# Fitting a nanobody to single-stranded DNA-binding protein

Where beta strands meet flexible, charged loops, a binder faces a mixed chemical problem: it has to cover oily side chains without stranding polar groups away from water. This site on single-stranded DNA-binding protein posed that problem to a nanobody. All structures and binding outcomes here were predicted by a model, and none was measured.

Target: MLNRIVLMGRLTRDPELRRTQSGTAVVSFSIACDRDYAAQGAERETDFIDIVAWRGTAEFVEKYFGKGRMIVVGGRLQIRNWEDRDGNKRRSAEVVADSVYFGDSKRDGDGGKPKGEPTYDPTGGFSQIEGEEELPF

Starting nanobody: QVQLQESGGGLVQAGGSLRLSCAASGSTVRFELMGWYRQAPGKQRELVAVIIDGISLYADSVKGRFTISRDNAKNTVYLQMDSLRPEDTAVYYCNAAPKDEPGKQYWGQGTQVTVSS

Computed backbone of the complex, before any changes:
């Protein structure tokens, strides 16, 4: 059955990589997605959407993304049912990402320093990210 | 080896239109995402528009003026730019990403768009 979600938003904090008992990488993070409309004089409303990524996707996110960075996510909606301490049924929605992409350039010089070394440099179309050249991300 | 080639840039007066094209060649790789980024002098490169799984996403600054489209048979992505403003002056870069290779992205060399007032 069809279940496909595509989102663009900014990470609300640095992603935290974790590993399962079998060593599988997993990362959980949230993105802030501003709505297209706001009432006159009102601030835009923002949807905070939880994302989970696994394996290579998780490692890529943890290495190259941080708080405030724009990300494009492709994945599926997953609903997790659980019970709180009082016995109330709860539902948590999250997007299981299978694809992630940069939405903006790597940030420089503010409180949300970019993680890691420069990312992909497709020499056939881009300069390497080494600080003295035009940066693709 | 994949190569992306942009075309259609140039000089245009404010309020005018341009259509950018970017063809991917040199591979049978199917791209999940194709899109456009731009970089103005002295600014960071920013996303303009992307198309993924038939869904189009736009930066706020271009919504309603720009339209992204794709021809899968030709491995080509287009950017129709209408109601151009001087602020749209930038080098426009084509981007494509394959489905099964996290973090792998291909970029074009860029095409200059200059909008005169």
């Amino acid at each position: 059955m069809l279940n496909r979600i595509v989102l663009m938003g900014r990470l609300t904090r640095d992603p935290e990589l974790r590993r399962t008992q079998s060593g599988t990488a997993v990362v959980s993070f949230s993105i802030a997605c501003d709505r297209d409309y706001a009432a006159q004089g009102a601030e835009r409303e923002t949807d905070f959407i939880d994302i989970v990524a696994w394996r290579g996707t998780a490692e890529f996110v943890e290495k190259y993304f941080g708080k405030g960075r724009m990300i494009v996510v492709g994945g599926r909606l997953q609903i997790r049912n659980w019970e709180d301490r009082d016995g109330n049924k709860r539902r948590s929605a999250e997007v299981v990402a299978d694809s992630v992409y940069f939405g903006d350039s790597k940030r420089d010089g503010d409180g949300g320093k970019p993680k890691g070394e420069p990312t992909y440099d497709p020499t056939g179309g881009f300069s390497q990210i080494e600080g003295e050249e035009e940066l693709p991300f | 080896q994949v190569q992306l080639q942009e075309s259609g840039g140039g000089l245009v007066q404010a309020g005018g239109s341009l259509r950018l094209s970017c063809a991917a060649s040199g591979s049978t790789v199917r791209f999940e995402l194709m899109g456009w980024y731009r970089q103005a002098p002295g600014k960071q490169r920013e996303l303009v528009a992307v198309i993924i799984d038939g869904i189009s996403l736009y930066a706020d600054s271009v919504k309603g003026r720009f339209t992204i489209s794709r021809d899968n048979a030709k491995n080509t992505v287009y950017l129709q730019m209408d109601s151009l403003r001087p602020e749209d002056t930038a080098v426009y870069y084509c981007n494509a990403a394959p489905k099964d290779e996290p973090g792998k992205q291909y970029w074009g060399q860029g095409t200059q768009v200059t909008v005169s007032s």

Residues are numbered sequentially along each chain, without an antibody numbering scheme. A script chose the mutations, and each trial was built on and compared with the best design so far. Initially that was the starting nanobody, which the model could not place reliably on the target.

## Trial 1: Asp32, Tyr97 and Val106

With aspartate in place of Glu32, tyrosine in place of Ala97 and valine in place of Tyr106, the nanobody was expected to be a weaker binder. Neither version had a dependable pose, so contacts could not explain these CDR1 and CDR3 mutations, and they were dropped.

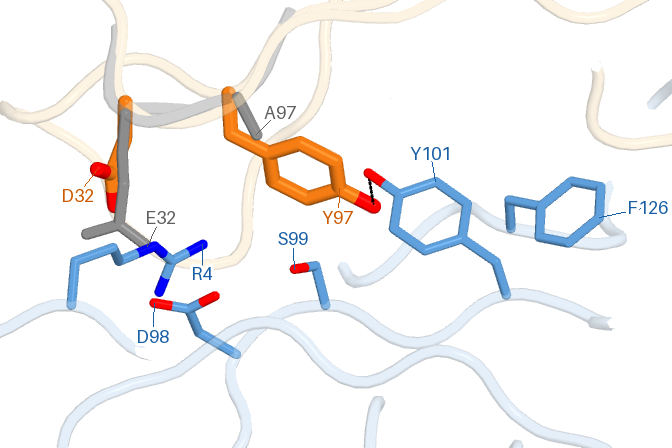
Asp32 and Tyr97 with target Arg4, Ser99 and Tyr101; old side chains are gray, new ones orange and target residues blue. Each close-up shows one of several predicted models, with close polar atoms joined by dashes; the text goes by what most predictions agree on, which may be fewer bonds.

## Trial 2: Met32, Leu97 and Trp103

Methionine in place of Glu32, leucine in place of Ala97 and tryptophan in place of Gly103 were predicted to destabilize the complex. The added hydrophobic bulk left the pose uncertain, with no contacts to interpret. The starting design stayed.

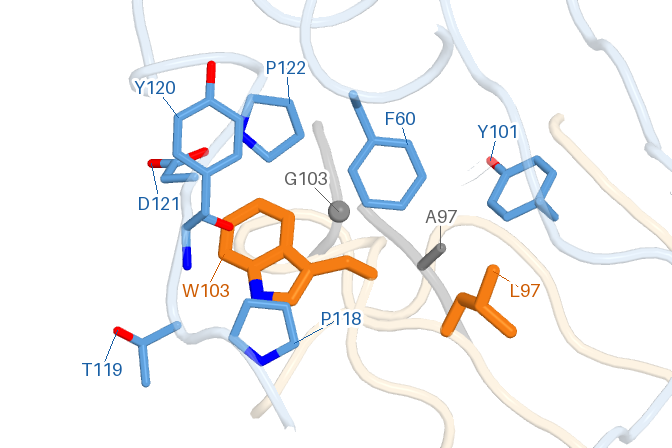
Trp103 and Leu97 with target Phe60, Tyr101 and Tyr120.

## Trial 3: Leu52, Pro56 and Met105

Leucine in place of Ile52, proline in place of Ser56 and methionine in place of Gln105 were predicted to stabilize the complex. A credible pose emerged, with CDR2's Leu52 against Val6 and Tyr101 on the target's strands. Pro56 made no consistent contact, and Met105 in CDR3 only grazed target Tyr101. Leucine, branching farther from the backbone than isoleucine, may have fitted this hydrophobic patch better, though it was not tested alone. All three mutations were kept.

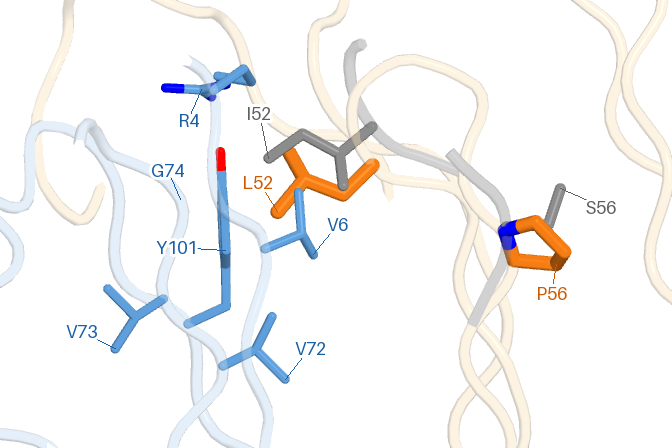
Leu52 and Pro56 with target Val6, Val72 and Tyr101.

## Trial 4: Gln97

Glutamine in place of Ala97, in CDR3, gave what was expected to be a stronger binder. Like alanine, it lay against target Tyr101, but its amide added a hydrogen bond to the backbone of target Phe102, a plausible source of the gain.

The pose also shifted. Binder Glu32 came to rest on target Tyr101, giving up a salt bridge to Arg4, a hydrogen bond to Ser99 and an unfavorable approach to Asp98. Framework Tyr37 gained packing and a hydrogen bond at target Gly103. Gln97 was carried forward.

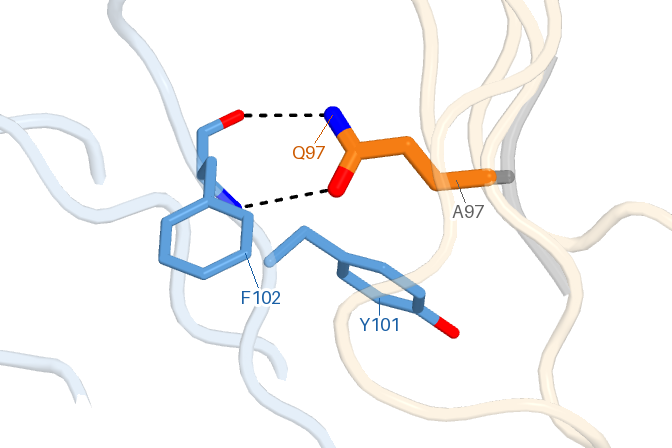
Gln97 with target Tyr101 and Phe102.

## Trial 5: Pro33, Tyr55 and Phe57

Proline in place of Leu33, tyrosine in place of Ile55 and phenylalanine in place of Leu57 were predicted to destabilize the complex severely. The original side chains had covered target Tyr101, Val6 and Met8, whereas the variant had no reliable pose. Proline may have distorted CDR1, or a new ring may have crowded CDR2. The set was discarded.

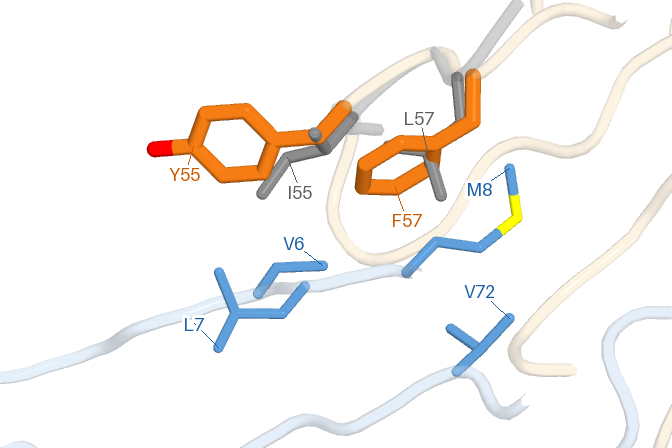
Phe57 and Tyr55 with target Val6, Leu7, Met8 and Val72.

## Trial 6: Pro52 and Tyr97

A much weaker binder was expected from proline in place of Leu52 and tyrosine in place of Gln97. Both original residues had touched target Tyr101, and Gln97 had supplied the backbone hydrogen bond. Losing either could explain why the pose became uncertain. Neither mutation was kept.

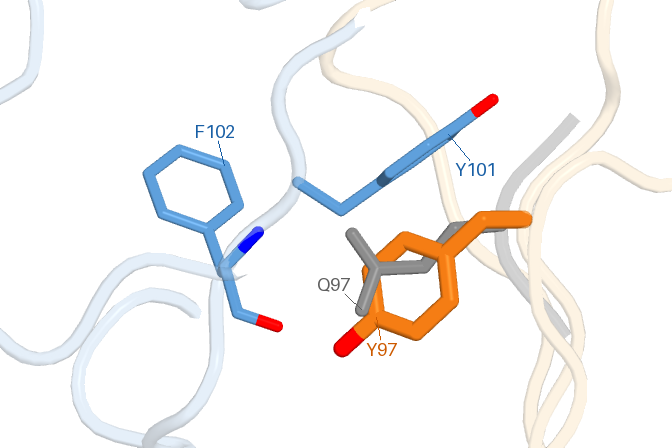
Tyr97 with target Tyr101 and Phe102.

## Trial 7: Ile33, Pro53 and Thr55

Isoleucine in place of Leu33, proline in place of Asp53 and threonine in place of Ile55 were predicted to destabilize the complex greatly. Proline removed the charge that had paired with target Arg4, while threonine put a hydroxyl where isoleucine had covered target Val6. With no trustworthy pose, these remained possible causes only, and the variant was set aside.

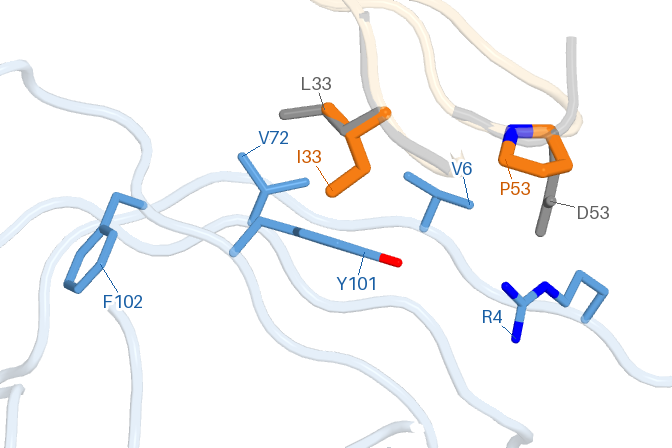
Ile33 and Pro53 with target Arg4, Val6 and Tyr101.

## Trial 8: Leu55 and Asn100

Leucine in place of Ile55 and asparagine in place of Asp100 left predicted stability about the same. Both isomers at binder position 55 rested on target Val6, and neither residue at 100 made steady contact. A shift brought binder Leu33 onto target Val72 without evident benefit. The best design so far was unchanged.

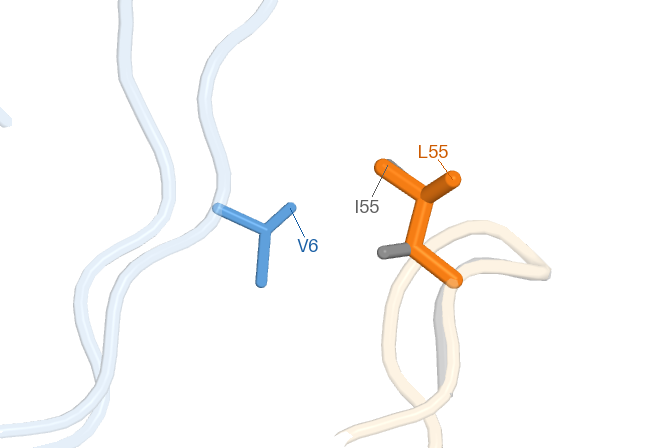
Leu55 with target Val6.

## Trial 9: Val55 and Ala103

The variant with valine in place of Ile55 and alanine in place of Gly103 was expected to be a stronger binder. The smaller valine still reached target Val6. In CDR3, glycine had brushed target Phe60 and Phe102, and alanine brushed only Phe60. As the pose moved, binder Leu33 gained target Val72 and binder Tyr37 lost its hold on target Gly103. These contacts did not clearly explain the gain, though alanine may have stiffened the loop. Both mutations were retained.

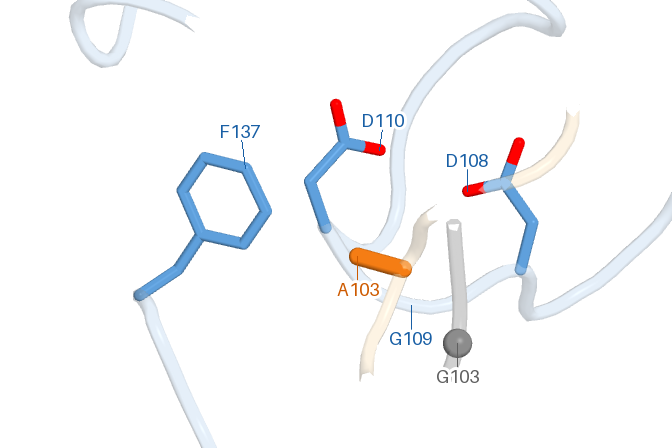
Ala103 with target Asp108, Gly109 and Asp110.

## Trial 10: Pro52, Thr103 and Ile105

Proline in place of Leu52, threonine in place of Ala103 and isoleucine in place of Met105 were predicted to destabilize the complex sharply. Leu52 had covered target Val6 and Tyr101, and Met105 had by now settled on target Phe102. As in the earlier trial with Pro52, the model found no firm pose, which cast suspicion on proline without isolating it. All three were dropped.

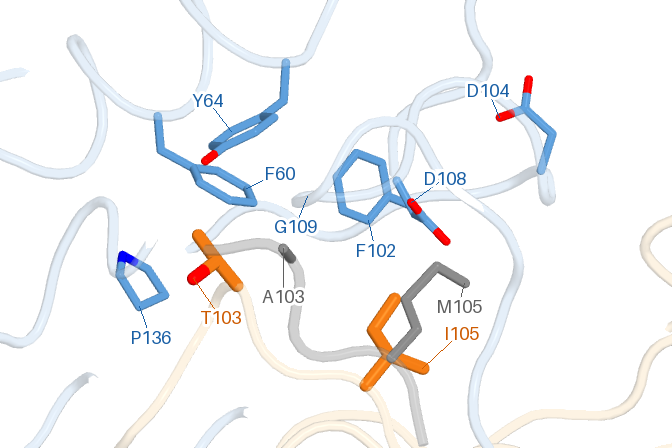
Thr103 and Ile105 with target Phe60, Tyr64 and Phe102.

## Trial 11: Glu33, Tyr52 and Leu58

Glutamate in place of Leu33, tyrosine in place of Leu52 and leucine in place of Tyr58 made for a far weaker expected binder. Tyr58 had only skimmed target Met8, but the two original leucines had covered target Val6, Val72 and Tyr101. Burying a charge or a larger ring there could be costly. The variant had no dependable pose and was discarded.

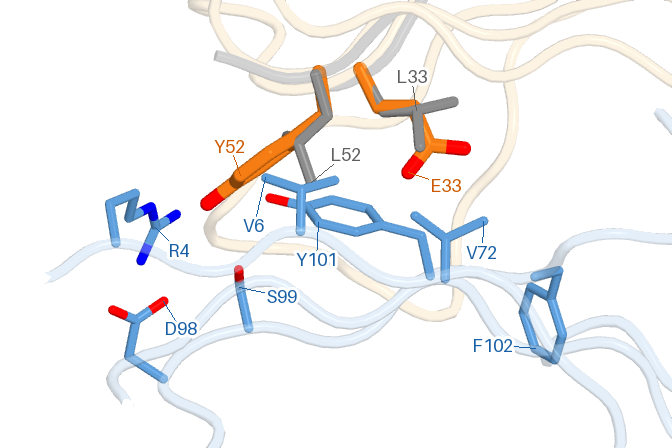
Tyr52 and Glu33 with target Val6, Val72 and Tyr101.

## Trial 12: Trp52, Met102 and Ile104

Tryptophan in place of Leu52, methionine in place of Pro102 and isoleucine in place of Lys104 were predicted to destabilize the complex substantially. Yet tryptophan kept leucine's contacts, reached target Gly74 and Ser99, and formed a hydrogen bond to target Tyr101.

In CDR3, Met102 lost the packing that proline had made on the target's helical Phe60 and Tyr64, while position 104 had no steady contact either way. The lost proline or the shifted pose may have outweighed tryptophan's wider reach. None was kept.

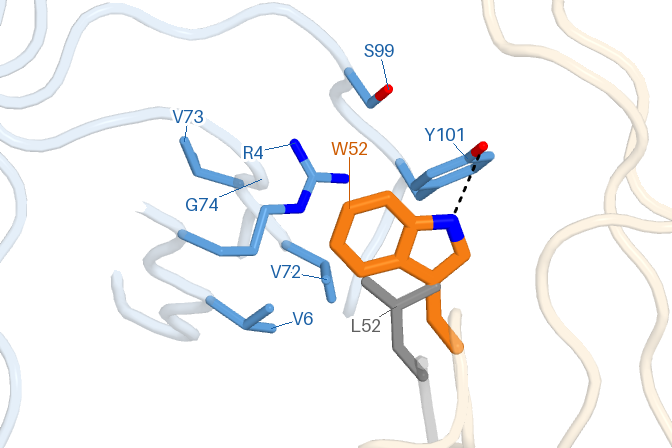
Trp52 with target Val6, Gly74, Ser99 and Tyr101.

## Trial 13: Trp33, Ala97 and Asn101

With tryptophan in place of Leu33, alanine in place of Gln97 and asparagine in place of Glu101, the nanobody was expected to be a much weaker binder. Glu101 had made only glancing contact with target Phe60. Likelier causes were tryptophan's bulk beside target Val72 and Tyr101, and alanine's inability to supply glutamine's hydrogen bond. The pose became unreliable, and the set was rejected.

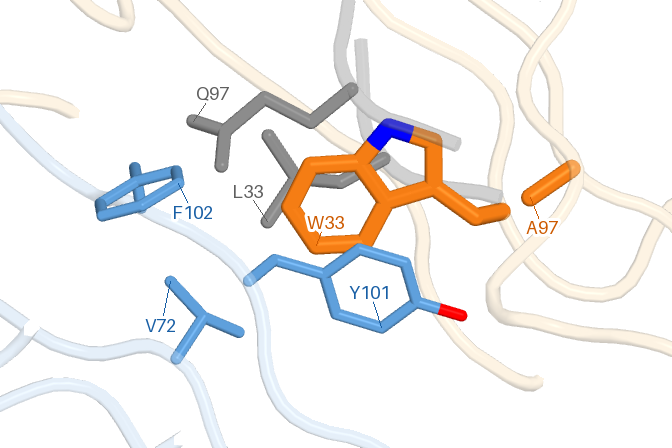
Trp33 and Ala97 with target Val72, Tyr101 and Phe102.

## Trial 14: Ile33, Asn100 and Ala105

Isoleucine in place of Leu33, asparagine in place of Asp100 and alanine in place of Met105 were predicted to destabilize the complex considerably. Ile33 kept target Tyr101 but lost Val72. Ala105 gave up target Phe102 and merely grazed Leu135, while Asn100 made only faint contacts.

In the shifted pose, binder Gln97 lost its hydrogen bond to the backbone of target Phe102. Binder Tyr37 gained one there but left target Asp104 and Ser105. Thinner hydrophobic packing plausibly contributed to the decline, and the mutations were dropped.

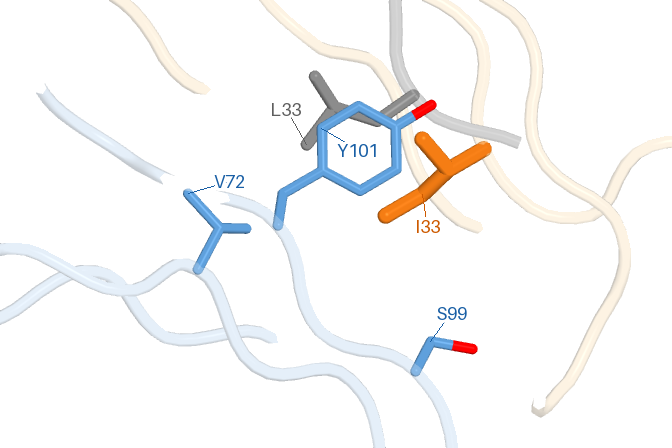
Ile33 with target Val72, Ser99 and Tyr101.

## Trial 15: Lys57

Lysine in place of Leu57 was predicted to leave stability essentially unchanged. Leucine had touched target Met8 and Val72, whereas lysine lay along Val6, Leu7 and Met8, and framework Leu47 slipped off target Gly103. Lysine's long carbon chain probably provided packing while its charge stayed in water. Leu57 remained.

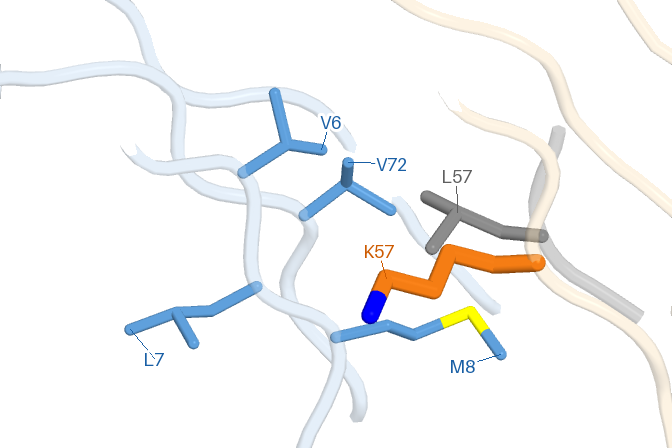
Lys57 with target Val6, Leu7, Met8 and Val72.

## Trial 16: Ile97, Val104 and Phe106

A far weaker binder was expected with isoleucine in place of Gln97, valine in place of Lys104 and phenylalanine in place of Tyr106. Of the replaced residues, only Gln97 had steadily touched the target, so losing its amide was the most direct explanation, although the uncertain pose could not confirm it. The variant was set aside.

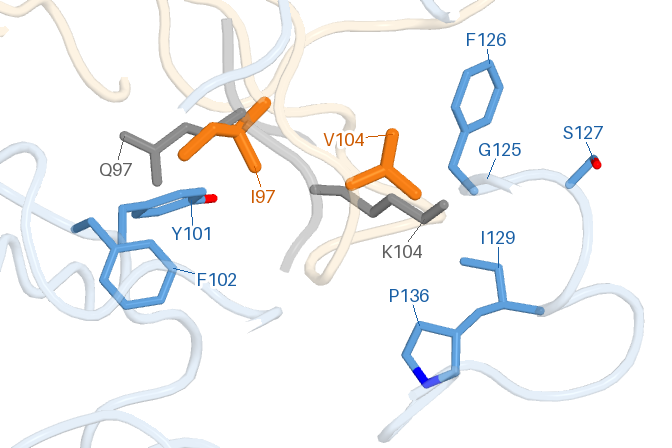
Ile97 and Val104 with target Tyr101 and Phe102.

## Trial 17: Asp32, Phe57 and Ser98

Aspartate in place of Glu32, phenylalanine in place of Leu57 and serine in place of Pro98 were predicted to stabilize the complex. Binder position 32 still leaned on target Tyr101, and 98 still brushed it. Phe57 traded target Val72 for Val6 and Leu7 while keeping Met8. As the pose shifted, binder Arg45 gained packing on target Ser105, and binder Lys99 on target Tyr101.

The ring may have covered the strand more fully than lysine did, but no mutation earned sole credit. Asp32 and Phe57 had each appeared in a rejected variant, a reminder that a group's outcome need not apply to each member. All three were kept.

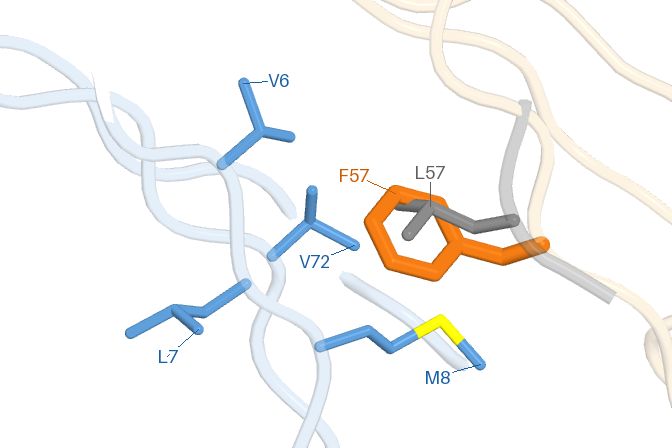
Phe57 with target Val6, Leu7, Met8 and Val72.

## The resulting design

Trial 17 gave the best design overall, with a confidently modelled interface and much stronger expected binding than the start. It carried the mutations to Asp32, Leu52, Val55, Pro56, Phe57, Gln97, Ser98, Ala103 and Met105.

Final nanobody: QVQLQESGGGLVQAGGSLRLSCAASGSTVRFDLMGWYRQAPGKQRELVAVILDGVPFYADSVKGRFTISRDNAKNTVYLQMDSLRPEDTAVYYCNAQSKDEPAKMYWGQGTQVTVSS

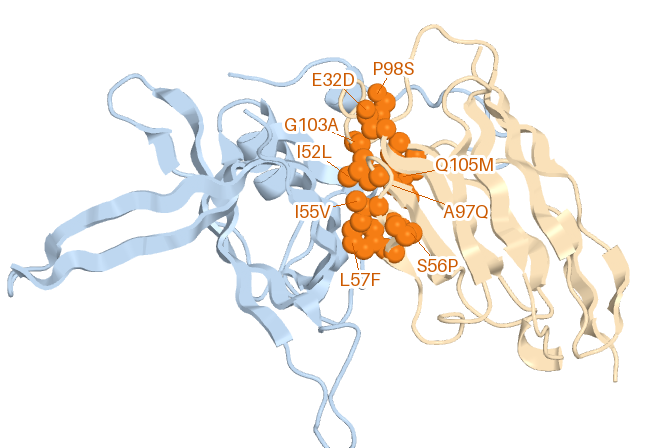
The final complex, with the target pale blue, the binder pale orange and side chains that differ from the start as orange spheres.

## What this target wants

The predictions favored hydrophobic cover for the target's Val6, Met8, Val72 and Tyr101: leucines at binder positions 33 and 52, a small aliphatic residue at 55, and phenylalanine at the more tolerant 57. They also favored glutamine at 97, the one residue whose benefit was isolated, which packed on target Tyr101 and hydrogen-bonded to the backbone of Phe102.

Nearby, the favored design set Met105 on target Phe102, Pro102 on target Phe60 and Ala103 on target Tyr64. Its Asp53, Asp60 and Lys63 paired with target Arg4, Arg44 and Asp36 respectively, and framework Tyr37, Arg45 and Trp107 gathered around target Ser105.

The predictions disfavored variants that replaced binder Leu33, Gln97, Pro102 or Met105, put proline or an aromatic ring at 52, or introduced proline at 53. These changes all came in groups, so each warning is provisional.